# Reading a nanobody interface on chloramphenicol acetyltransferase

The starting design is a nanobody that rests against the strands and loops of its target, using all three of its binding loops (the CDRs) and part of its framework. The target is chloramphenicol acetyltransferase from Desulfobacca acetoxidans, or possibly one domain of it. All structures and shifts in binding described here are computed, and none has been checked by experiment.

Target sequence: MRMFTEIFNRLYTNYLRTLGAQIGRNTSISYKTDILQAYRVTIGSRCIIYKEVSIYIGPRGSLRMGDQSHLAPYSYLLIENNILRLGNKVAVGPFCGFFCHSNYFSEPGIPFCDSYVDGNILIGSNIFIGAQCIILPDTHIEDNVIVGANSLVKGTLENGHLYAGIPVKKIKRII

Starting nanobody: QVQLQESGGGLVQPGGSLRLSCAASGTDFSRDNLGWYRQAPGKERELVASIFSSDYKQYAESVEGRFTISRDNVKNTLYLQMNSLKPEDTAMYYCRDFVERSWGQGTQVTVSS

In silico complex, binder last:
Amino acid sequence: MRMFTEIFNRLYTNYLRTLGAQIGRNTSISYKTDILQAYRVTIGSRCIIYKEVSIYIGPRGSLRMGDQSHLAPYSYLLIENNILRLGNKVAVGPFCGFFCHSNYFSEPGIPFCDSYVDGNILIGSNIFIGAQCIILPDTHIEDNVIVGANSLVKGTLENGHLYAGIPVKKIKRII
Amino acid sequence: QVQLQESGGGLVQPGGSLRLSCAASGTDFSRDNLGWYRQAPGKERELVASIFSSDYKQYAESVEGRFTISRDNVKNTLYLQMNSLKPEDTAMYYCRDFVERSWGQGTQVTVSS
Repeated sequence: MRMFTEIFNRLYTNYLRTLGAQIGRNTSISYKTDILQAYRVTIGSRCIIYKEVSIYIGPRGSLRMGDQSHLAPYSYLLIENNILRLGNKVAVGPFCGFFCHSNYFSEPGIPFCDSYVDGNILIGSNIFIGAQCIILPDTHIEDNVIVGANSLVKGTLENGHLYAGIPVKKIKRII
Repeated sequence: QVQLQESGGGLVQPGGSLRLSCAASGTDFSRDNLGWYRQAPGKERELVASIFSSDYKQYAESVEGRFTISRDNVKNTLYLQMNSLKPEDTAMYYCRDFVERSWGQGTQVTVSS
């Protein structure tokens, strides 16, 4: 029932504030989210965090999200001890993964599960990220960028362009 | 307060080299993502090179193989080594800290015979 869901979301959002999260007015966080280290979370006003979004932050990490932004269902934010930042008016499609921390390879003789890479993900304002995108460590998305669905993102995406692909390529200027 | 100051620009002949520096105060570059941008007269500012906290580096296609971005975390300084310079590299060069969202004032590079 939509009315009960909105009540539970309001109660949960207030509960997160008691845990130390900084959450602006008129922001709704689904009670069906999984958020660790809420005191490391800052979310602006008029945002929506939809159901089944997971946000995992370590003791030295942070999530910052501006105003009028949303994370659509089933998005996965693995931040650990890194910075994930989204600006204002950021629309994130469902099933996106943001990996500030990942297994990787290093030296011979070290199993992949014991090898890690860490990097920040810094996203500007007026952004659209299509469904099922994977955002890798060491990503910087400037303002006014569109990322097409099913894209693999790393590095700097320049202001005012559409990017898409695996890995992303600059497709065309949009402003 | 974060302050970034570029230096090392100047006039150089085609084929020559320059090393740009960007000194920072008020922030710790070791955890920052950083970049060099340039703006030629009548053109938009464009990314030249980025270096990320993991030391992953990215270069614009026009400079790959000729320019090298690096940093010295002890001196809190970002560098851009510019080799095999061409007239089309002439521009004002800017240092940027992506985490602090700050810019330097710029240093002019002019490549002319």

Residues are numbered sequentially along each chain, not by an antibody scheme.

In CDR2, Phe52, Ser54 and Tyr56 gather around the target's Asp138, while Ser50 and Gln58 hydrogen-bond to its Thr156. CDR1 reaches target Asn81, Asn120 and Leu122. CDR3 meets target Arg85 and His140, and its Arg96 forms a salt bridge with target Glu142. From the framework, Tyr37, Glu44 and Leu47 add further contacts.

Each step is compared with the baseline, the best design up to that point.

## CDR2 and the loops it faces

The first step is Ser53Arg. The original serine only grazes target Asp118, Gly119, Asn120 and Asp138. Predicted affinity is lower, so serine stays. The arginine gains a hydrogen bond to target Asn82, while the binder's Arg96 loses its salt bridge, though these contacts alone do not settle why it fares worse.

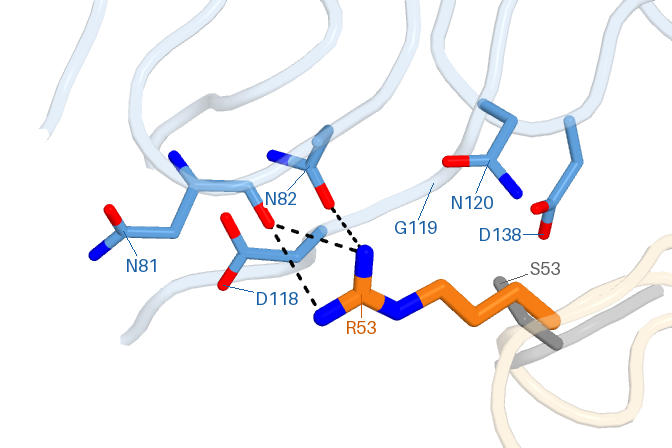
Ser53Arg, with the old side chain in gray, the new one in orange, and target residues including Asn82 and Asp138 in blue. Dashes in these pictures mark polar contacts in a single prediction; the discussion ignores those that don't recur across predictions.

Gln58Asp replaces a glutamine that lies against target Gly155 and hydrogen-bonds to the backbone of Thr156. The change is predicted to be harmless, but brings no gain and is not kept. Aspartate gives up the Gly155 contact and retains the backbone bond, which suggests that the bond is the more important of the two.

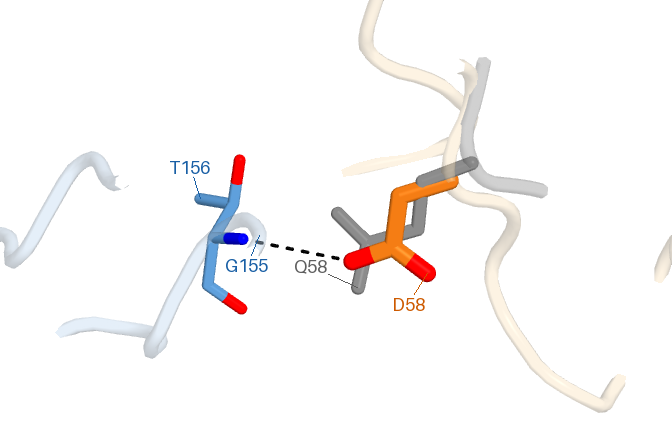
Gln58Asp beside target Gly155 and Thr156.

Next, Ser54Tyr puts a ring where a small hydroxyl group bonds to target Asp138. This variant is predicted to bind worse and is set aside. Tyrosine leans on target Pro137 and Asp138, and binder residues 33 and 53 pick up hydrogen bonds. Apparently these do not make up for the serine's direct bond to the aspartate.

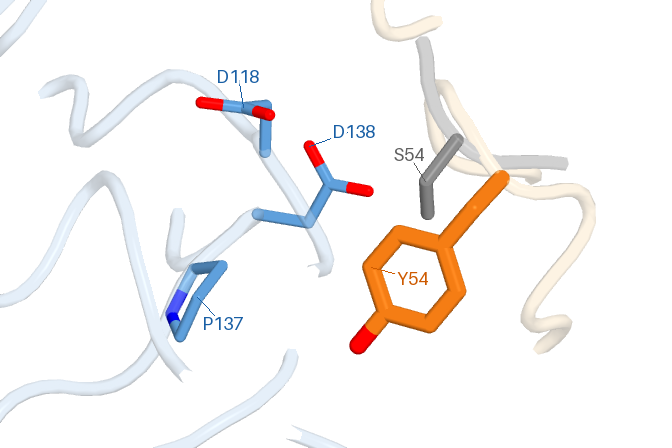
Ser54Tyr with target Asp118, Pro137 and Asp138.

## Across the three binding loops

Arg31Gln, Phe52Glu, Gln58Leu and Arg101Ala arrive together. In the baseline, Arg31 bonds to target Asn81 and Asn120, and Phe52 covers target Asp138, Thr139 and Gly155. Gln58 holds the target's Thr156 backbone, and Arg101 lies against its Arg85.

Predicted affinity is far lower, and the set is dropped. The nanobody can no longer be placed reliably. Putting a negative glutamate near target Asp138 is a plausible cause, but no single change can be blamed.

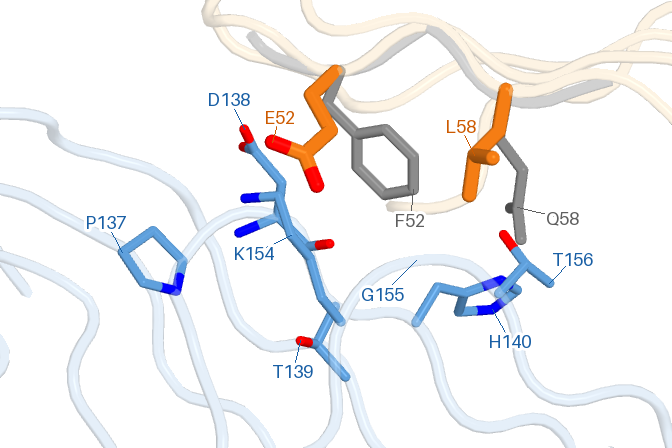
Phe52Glu and Gln58Leu, overlaid on the baseline's pose, near target Asp138, Gly155 and Thr156.

Another step combines Asn33Ile, Ser54Leu, Phe98Trp and Val99Thr. Asn33 touches target Leu122, Ser54 bonds to target Asp138, and Phe98 rests on target His140. The backbones of Phe98 and Val99 bond to target Arg85.

The combination is predicted to be very harmful, so the baseline stands. There is no trustworthy structure to inspect. Leucine cannot make the serine's side-chain bond, which may be part of the cost.

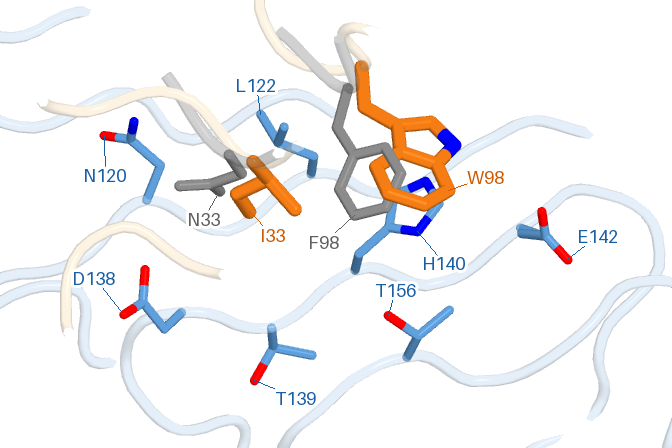
Phe98Trp and Asn33Ile among target residues including Leu122, His140 and Glu142.

## CDR2 from Ser50 to Gln58

Tyr56Trp enlarges a ring that sits against target Asp138 and Lys154. Predicted affinity is about the same, and tyrosine stays. Tryptophan still lies along Lys154 and trades Asp138 for Gly155. Either ring seems able to supply a flat surface for the lysine's long hydrocarbon stem.

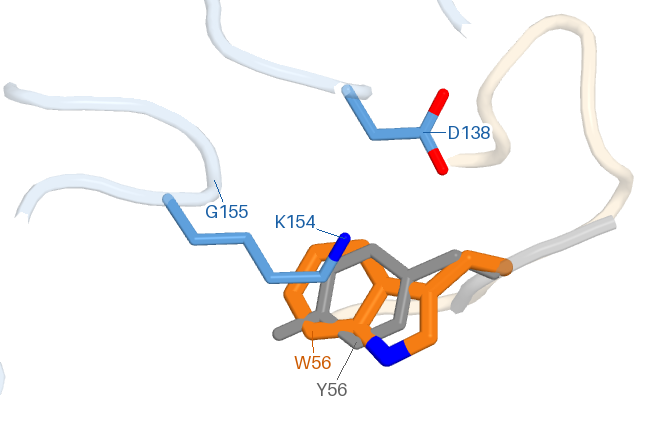
Tyr56Trp next to target Asp138, Lys154 and Gly155.

Phe52Leu, Ser53Glu, Tyr56Asn and Gln58Phe then rewrite much of CDR2. They replace both rings near target Asp138, the serine that skims it, and the glutamine bonded to target Thr156. The result is predicted to bind much worse and is discarded. Its position on the target is uncertain. Lost ring contacts, a lost hydrogen bond and an added acid near target aspartates could all contribute.

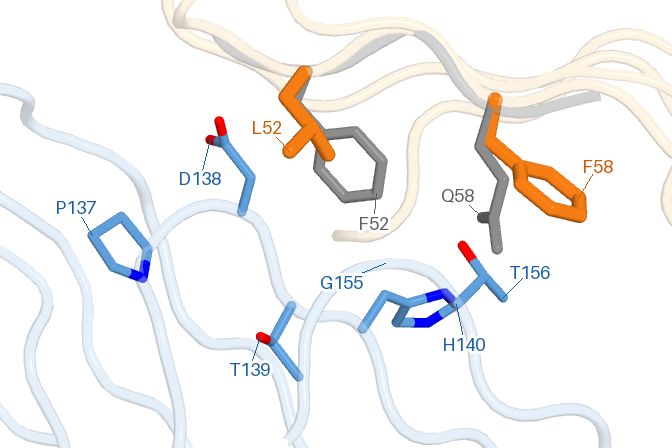
Phe52Leu and Gln58Phe, overlaid on the baseline's pose, with target Asp138, His140, Gly155 and Thr156.

Tyr56Gln, made alone, swaps the ring beside target Asp138 and Lys154 for a flexible amide. Predicted affinity is much lower, and the change is rejected. No dependable binding arrangement emerges. Since tryptophan is tolerated here, the likely requirement is a broad aromatic face.

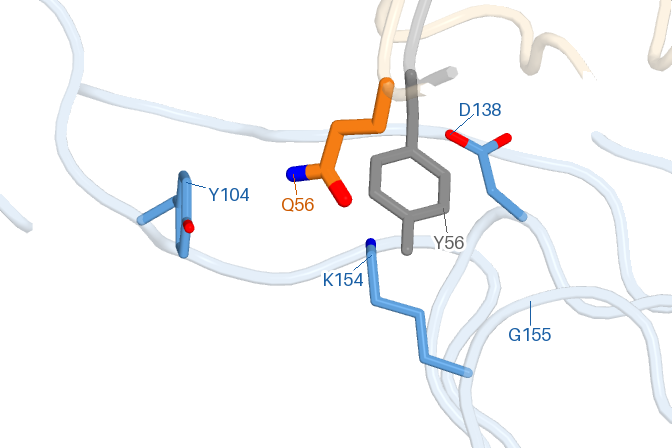
Tyr56Gln with target Tyr104, Asp138, Lys154 and Gly155.

Ser53Lys returns to the serine that brushes target residues 118 to 120 and Asp138. This variant is predicted to bind better and becomes the baseline. Lysine hydrogen-bonds to target Asn82 and the backbone of Asn81, and lies over Gly119. The binder's Ser54 also gains a backbone bond to target Asp138.

Target Glu142 loses its salt bridge to binder Arg96 and its close contact with binder Tyr37. Arginine at 53 costs that bridge too and carries the same charge, so lysine's advantage probably lies in how its slimmer tip fits.

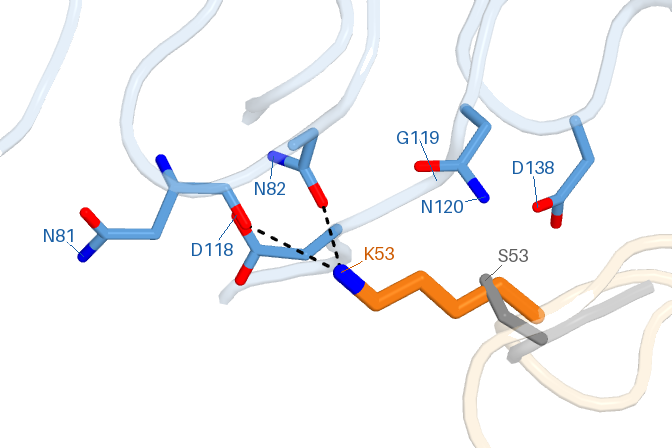
Ser53Lys among target residues including Asn81, Asn82 and Gly119.

The next step makes Ser50Asn, Phe52Leu, Lys53Tyr and Phe98Tyr. In this baseline Ser50 only just reaches target Thr156, and Phe52 covers target Asp138, Thr139 and Gly155. Lys53 holds target Asn81 and Asn82, and Phe98 meets target Arg85 and His140.

Together the changes are predicted to be strongly harmful, and none is kept. The modelled complex is too uncertain to show which is responsible.

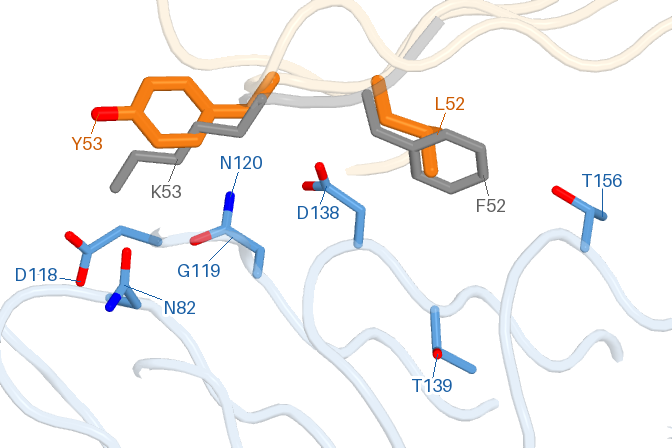
Lys53Tyr and Phe52Leu near target Asn82, Gly119, Asp138 and Thr139.

## CDR1, CDR3 and the target's strands

Asn33Pro changes the CDR1 residue that rests against target Leu122. Predicted affinity is far higher, and the proline joins Lys53 in the baseline.

Proline itself makes only glancing contact with target Asn120 and Leu122. Elsewhere, binder Tyr37 settles back against target Glu142, Leu47 gains a backbone bond to target Glu158, and Gln58 closes in on target Thr156. Arg31 loses its bond to target Asn120, and Lys53 its bond to target Asn81. Proline restricts the backbone, so it may favor a loop shape that seats the rest of the nanobody better.

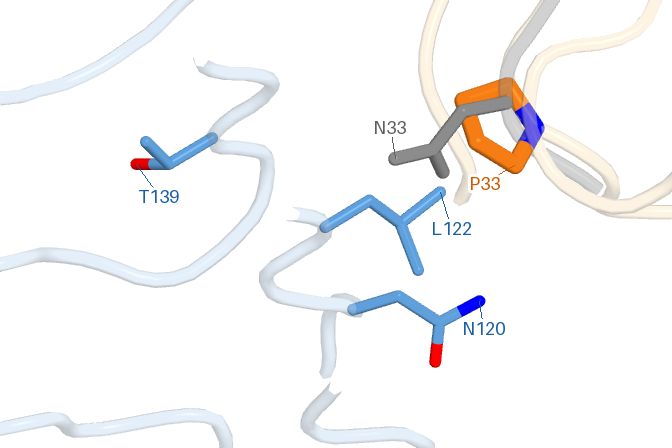
Asn33Pro beside target Asn120, Leu122 and Thr139.

Arg101Glu reverses the charge of a CDR3 residue lying against the target's equally positive Arg85. Predicted binding is essentially unchanged, so arginine remains. Glutamate does form a salt bridge with Arg85, while binder Phe52 loses contact with target Thr139. Charge pairs near water often repay little more than the cost of shedding that water, which may be the case here.

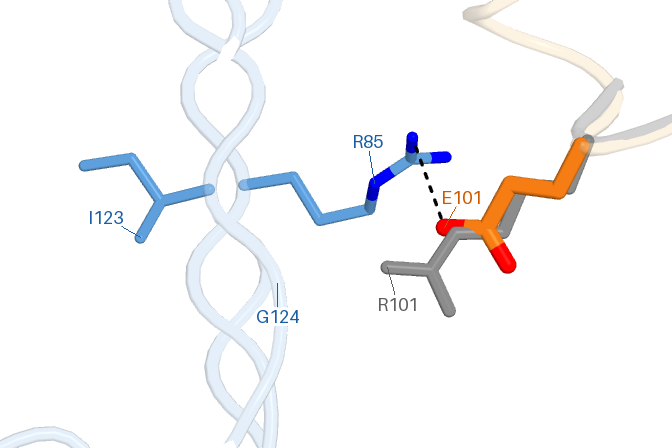
Arg101Glu with target Arg85, Ile123 and Gly124.

## Around target Asn82, Asp138 and Thr156

Lys53His replaces the lysine that bonds to target Asn82 and lies over Gly119. It is predicted to bind worse, and lysine stays. Histidine makes neither contact and merely brushes target Asp138, so it seems to give up the lysine's reach with nothing in return.

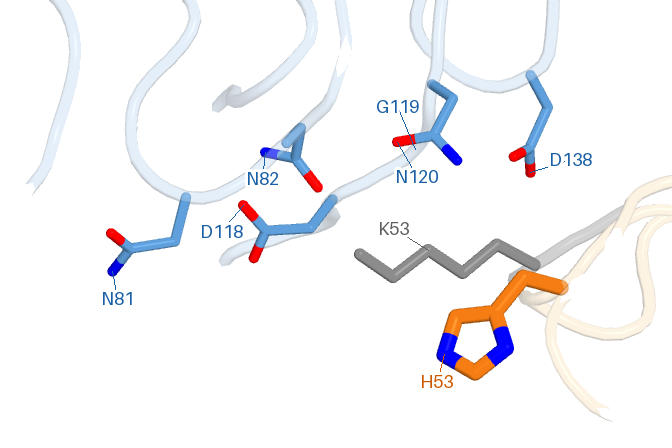
Lys53His among target residues including Asn82, Gly119 and Asp138.

Ser50Leu alters a serine that, in the current baseline, hydrogen-bonds to target Thr156. The change is predicted to be very harmful and is not adopted. With no reliable model of the complex, the reason is a guess: leucine removes the hydroxyl and may be too large for the space.

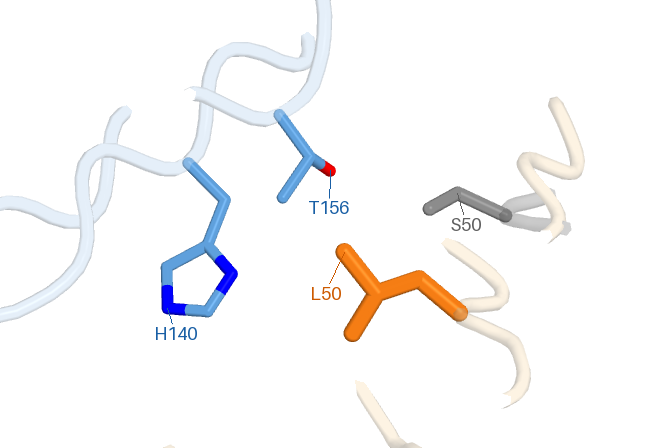
Ser50Leu beside target His140 and Thr156.

Ser54Tyr now comes up again, this time with the serine bonding to target Asp138 through both side chain and backbone. Predicted affinity is far lower, and serine is retained. The variant finds no well-defined placement. Tyrosine has now lost in two backgrounds, which points to a preference for a small polar residue here.

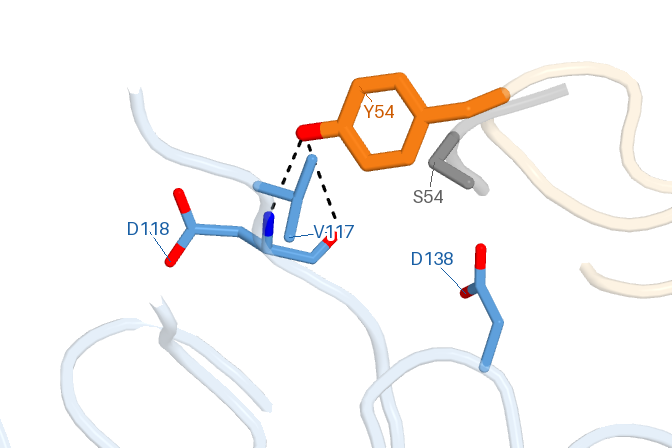
Ser54Tyr with target Val117, Asp118 and Asp138.

Leu34Phe, Lys53Leu, Asp55Gly and Phe98Tyr are made together. Leu34 and Asp55 have no lasting contact with the target. Lys53 meets target Asn82 and Gly119, and Phe98 meets target Arg85 and His140. The set is predicted to be helpful, and all four changes enter the baseline.

Tyr98 keeps the phenylalanine's contacts, while Phe34 and Gly55 still make no steady ones. Leu53 only skims the surface and loses the bond to target Asn82, and Phe52 slips off target Thr139. These contacts do not explain the gain. A shift in loop shape or internal packing is possible, but no one change can take the credit.

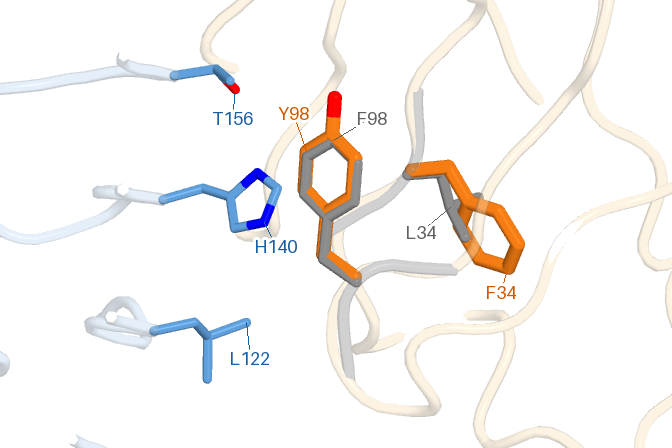
Phe98Tyr and Leu34Phe with target Leu122, His140 and Thr156.

Gln58Leu replaces a glutamine that now nestles against target Gly155 and Thr156, bonding to the threonine's backbone and side chain. Predicted affinity is lower, so glutamine stays. Leucine keeps only the Gly155 contact. Given that aspartate is tolerated in the starting design, the position seems to need a side chain that can hydrogen-bond.

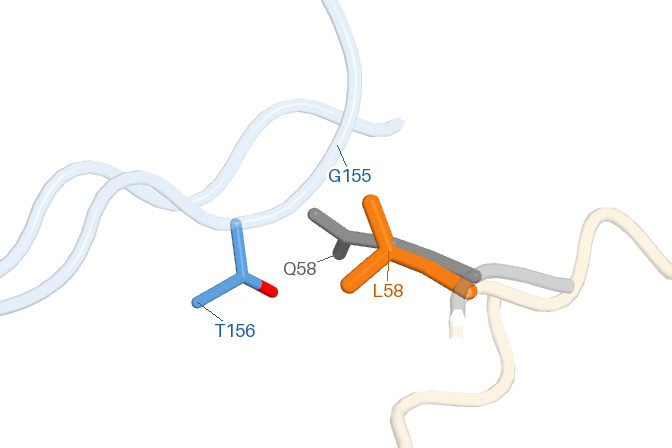
Gln58Leu next to target Gly155 and Thr156.

Phe52Leu, on its own, removes the ring lying against target Asp138, His140 and Gly155. The variant is predicted to bind far worse and is dropped. Its binding geometry cannot be pinned down, but leucine probably cannot span the same patch. This change may have contributed to the losses in both earlier combinations that contained it.

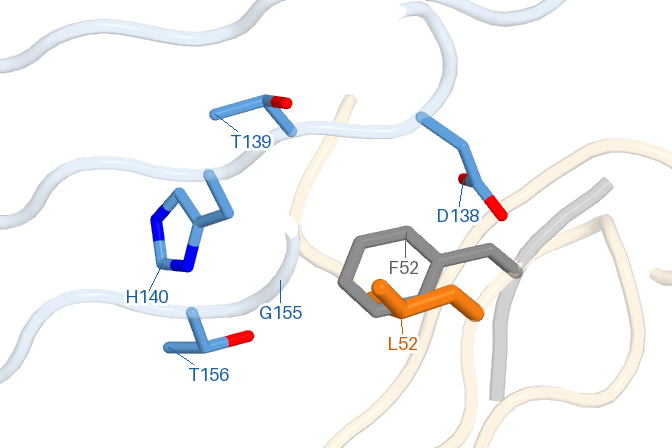
Phe52Leu among target residues including Asp138, His140 and Gly155.

## The interface as a whole

The best design carries Asn33Pro, Leu34Phe, Ser53Leu, Asp55Gly and Phe98Tyr. It is predicted to bind far better than the start, with a confidently modelled interface.

Final nanobody: QVQLQESGGGLVQPGGSLRLSCAASGTDFSRDPFGWYRQAPGKERELVASIFLSGYKQYAESVEGRFTISRDNVKNTLYLQMNSLKPEDTAMYYCRDYVERSWGQGTQVTVSS

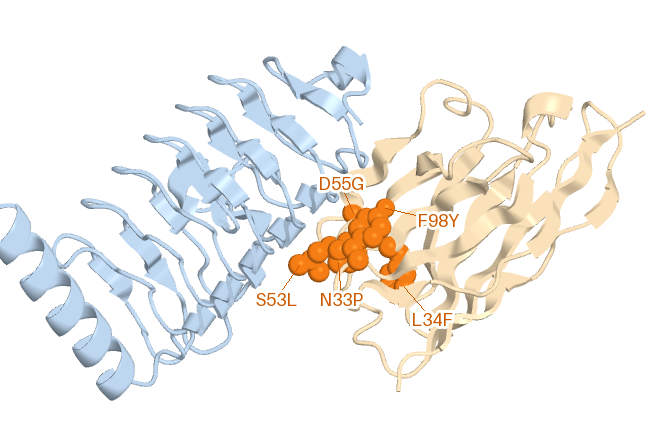
The final complex, with the target in pale blue, the nanobody in pale orange, and side chains that differ from the start as orange spheres.

The predictions favor a binder whose CDR2 fits closely around target Asp138 and the loop from Lys154 to Thr156. That means phenylalanine at binder position 52, an aromatic ring at 56, small hydrogen-bonding serines at 50 and 54, and a polar partner for target Thr156 at 58.

Around this core, binder Tyr37 and Arg96 hold target Glu142, and Leu47 lies against target Thr156 and Glu158. A ring at binder position 98 covers target His140, while the CDR3 backbone bonds to target Arg85. Proline is strongly favored at binder position 33, probably for its effect on shape. Position 53 depends on context: lysine helps alone, leucine works in combination, and arginine and histidine each lose to the residue they replace.

The predictions argue against removing the rings at 52 and 56, putting bulky side chains at 50 or 54, and making 58 nonpolar. They also give little reason to add a salt bridge to target Arg85 from position 101.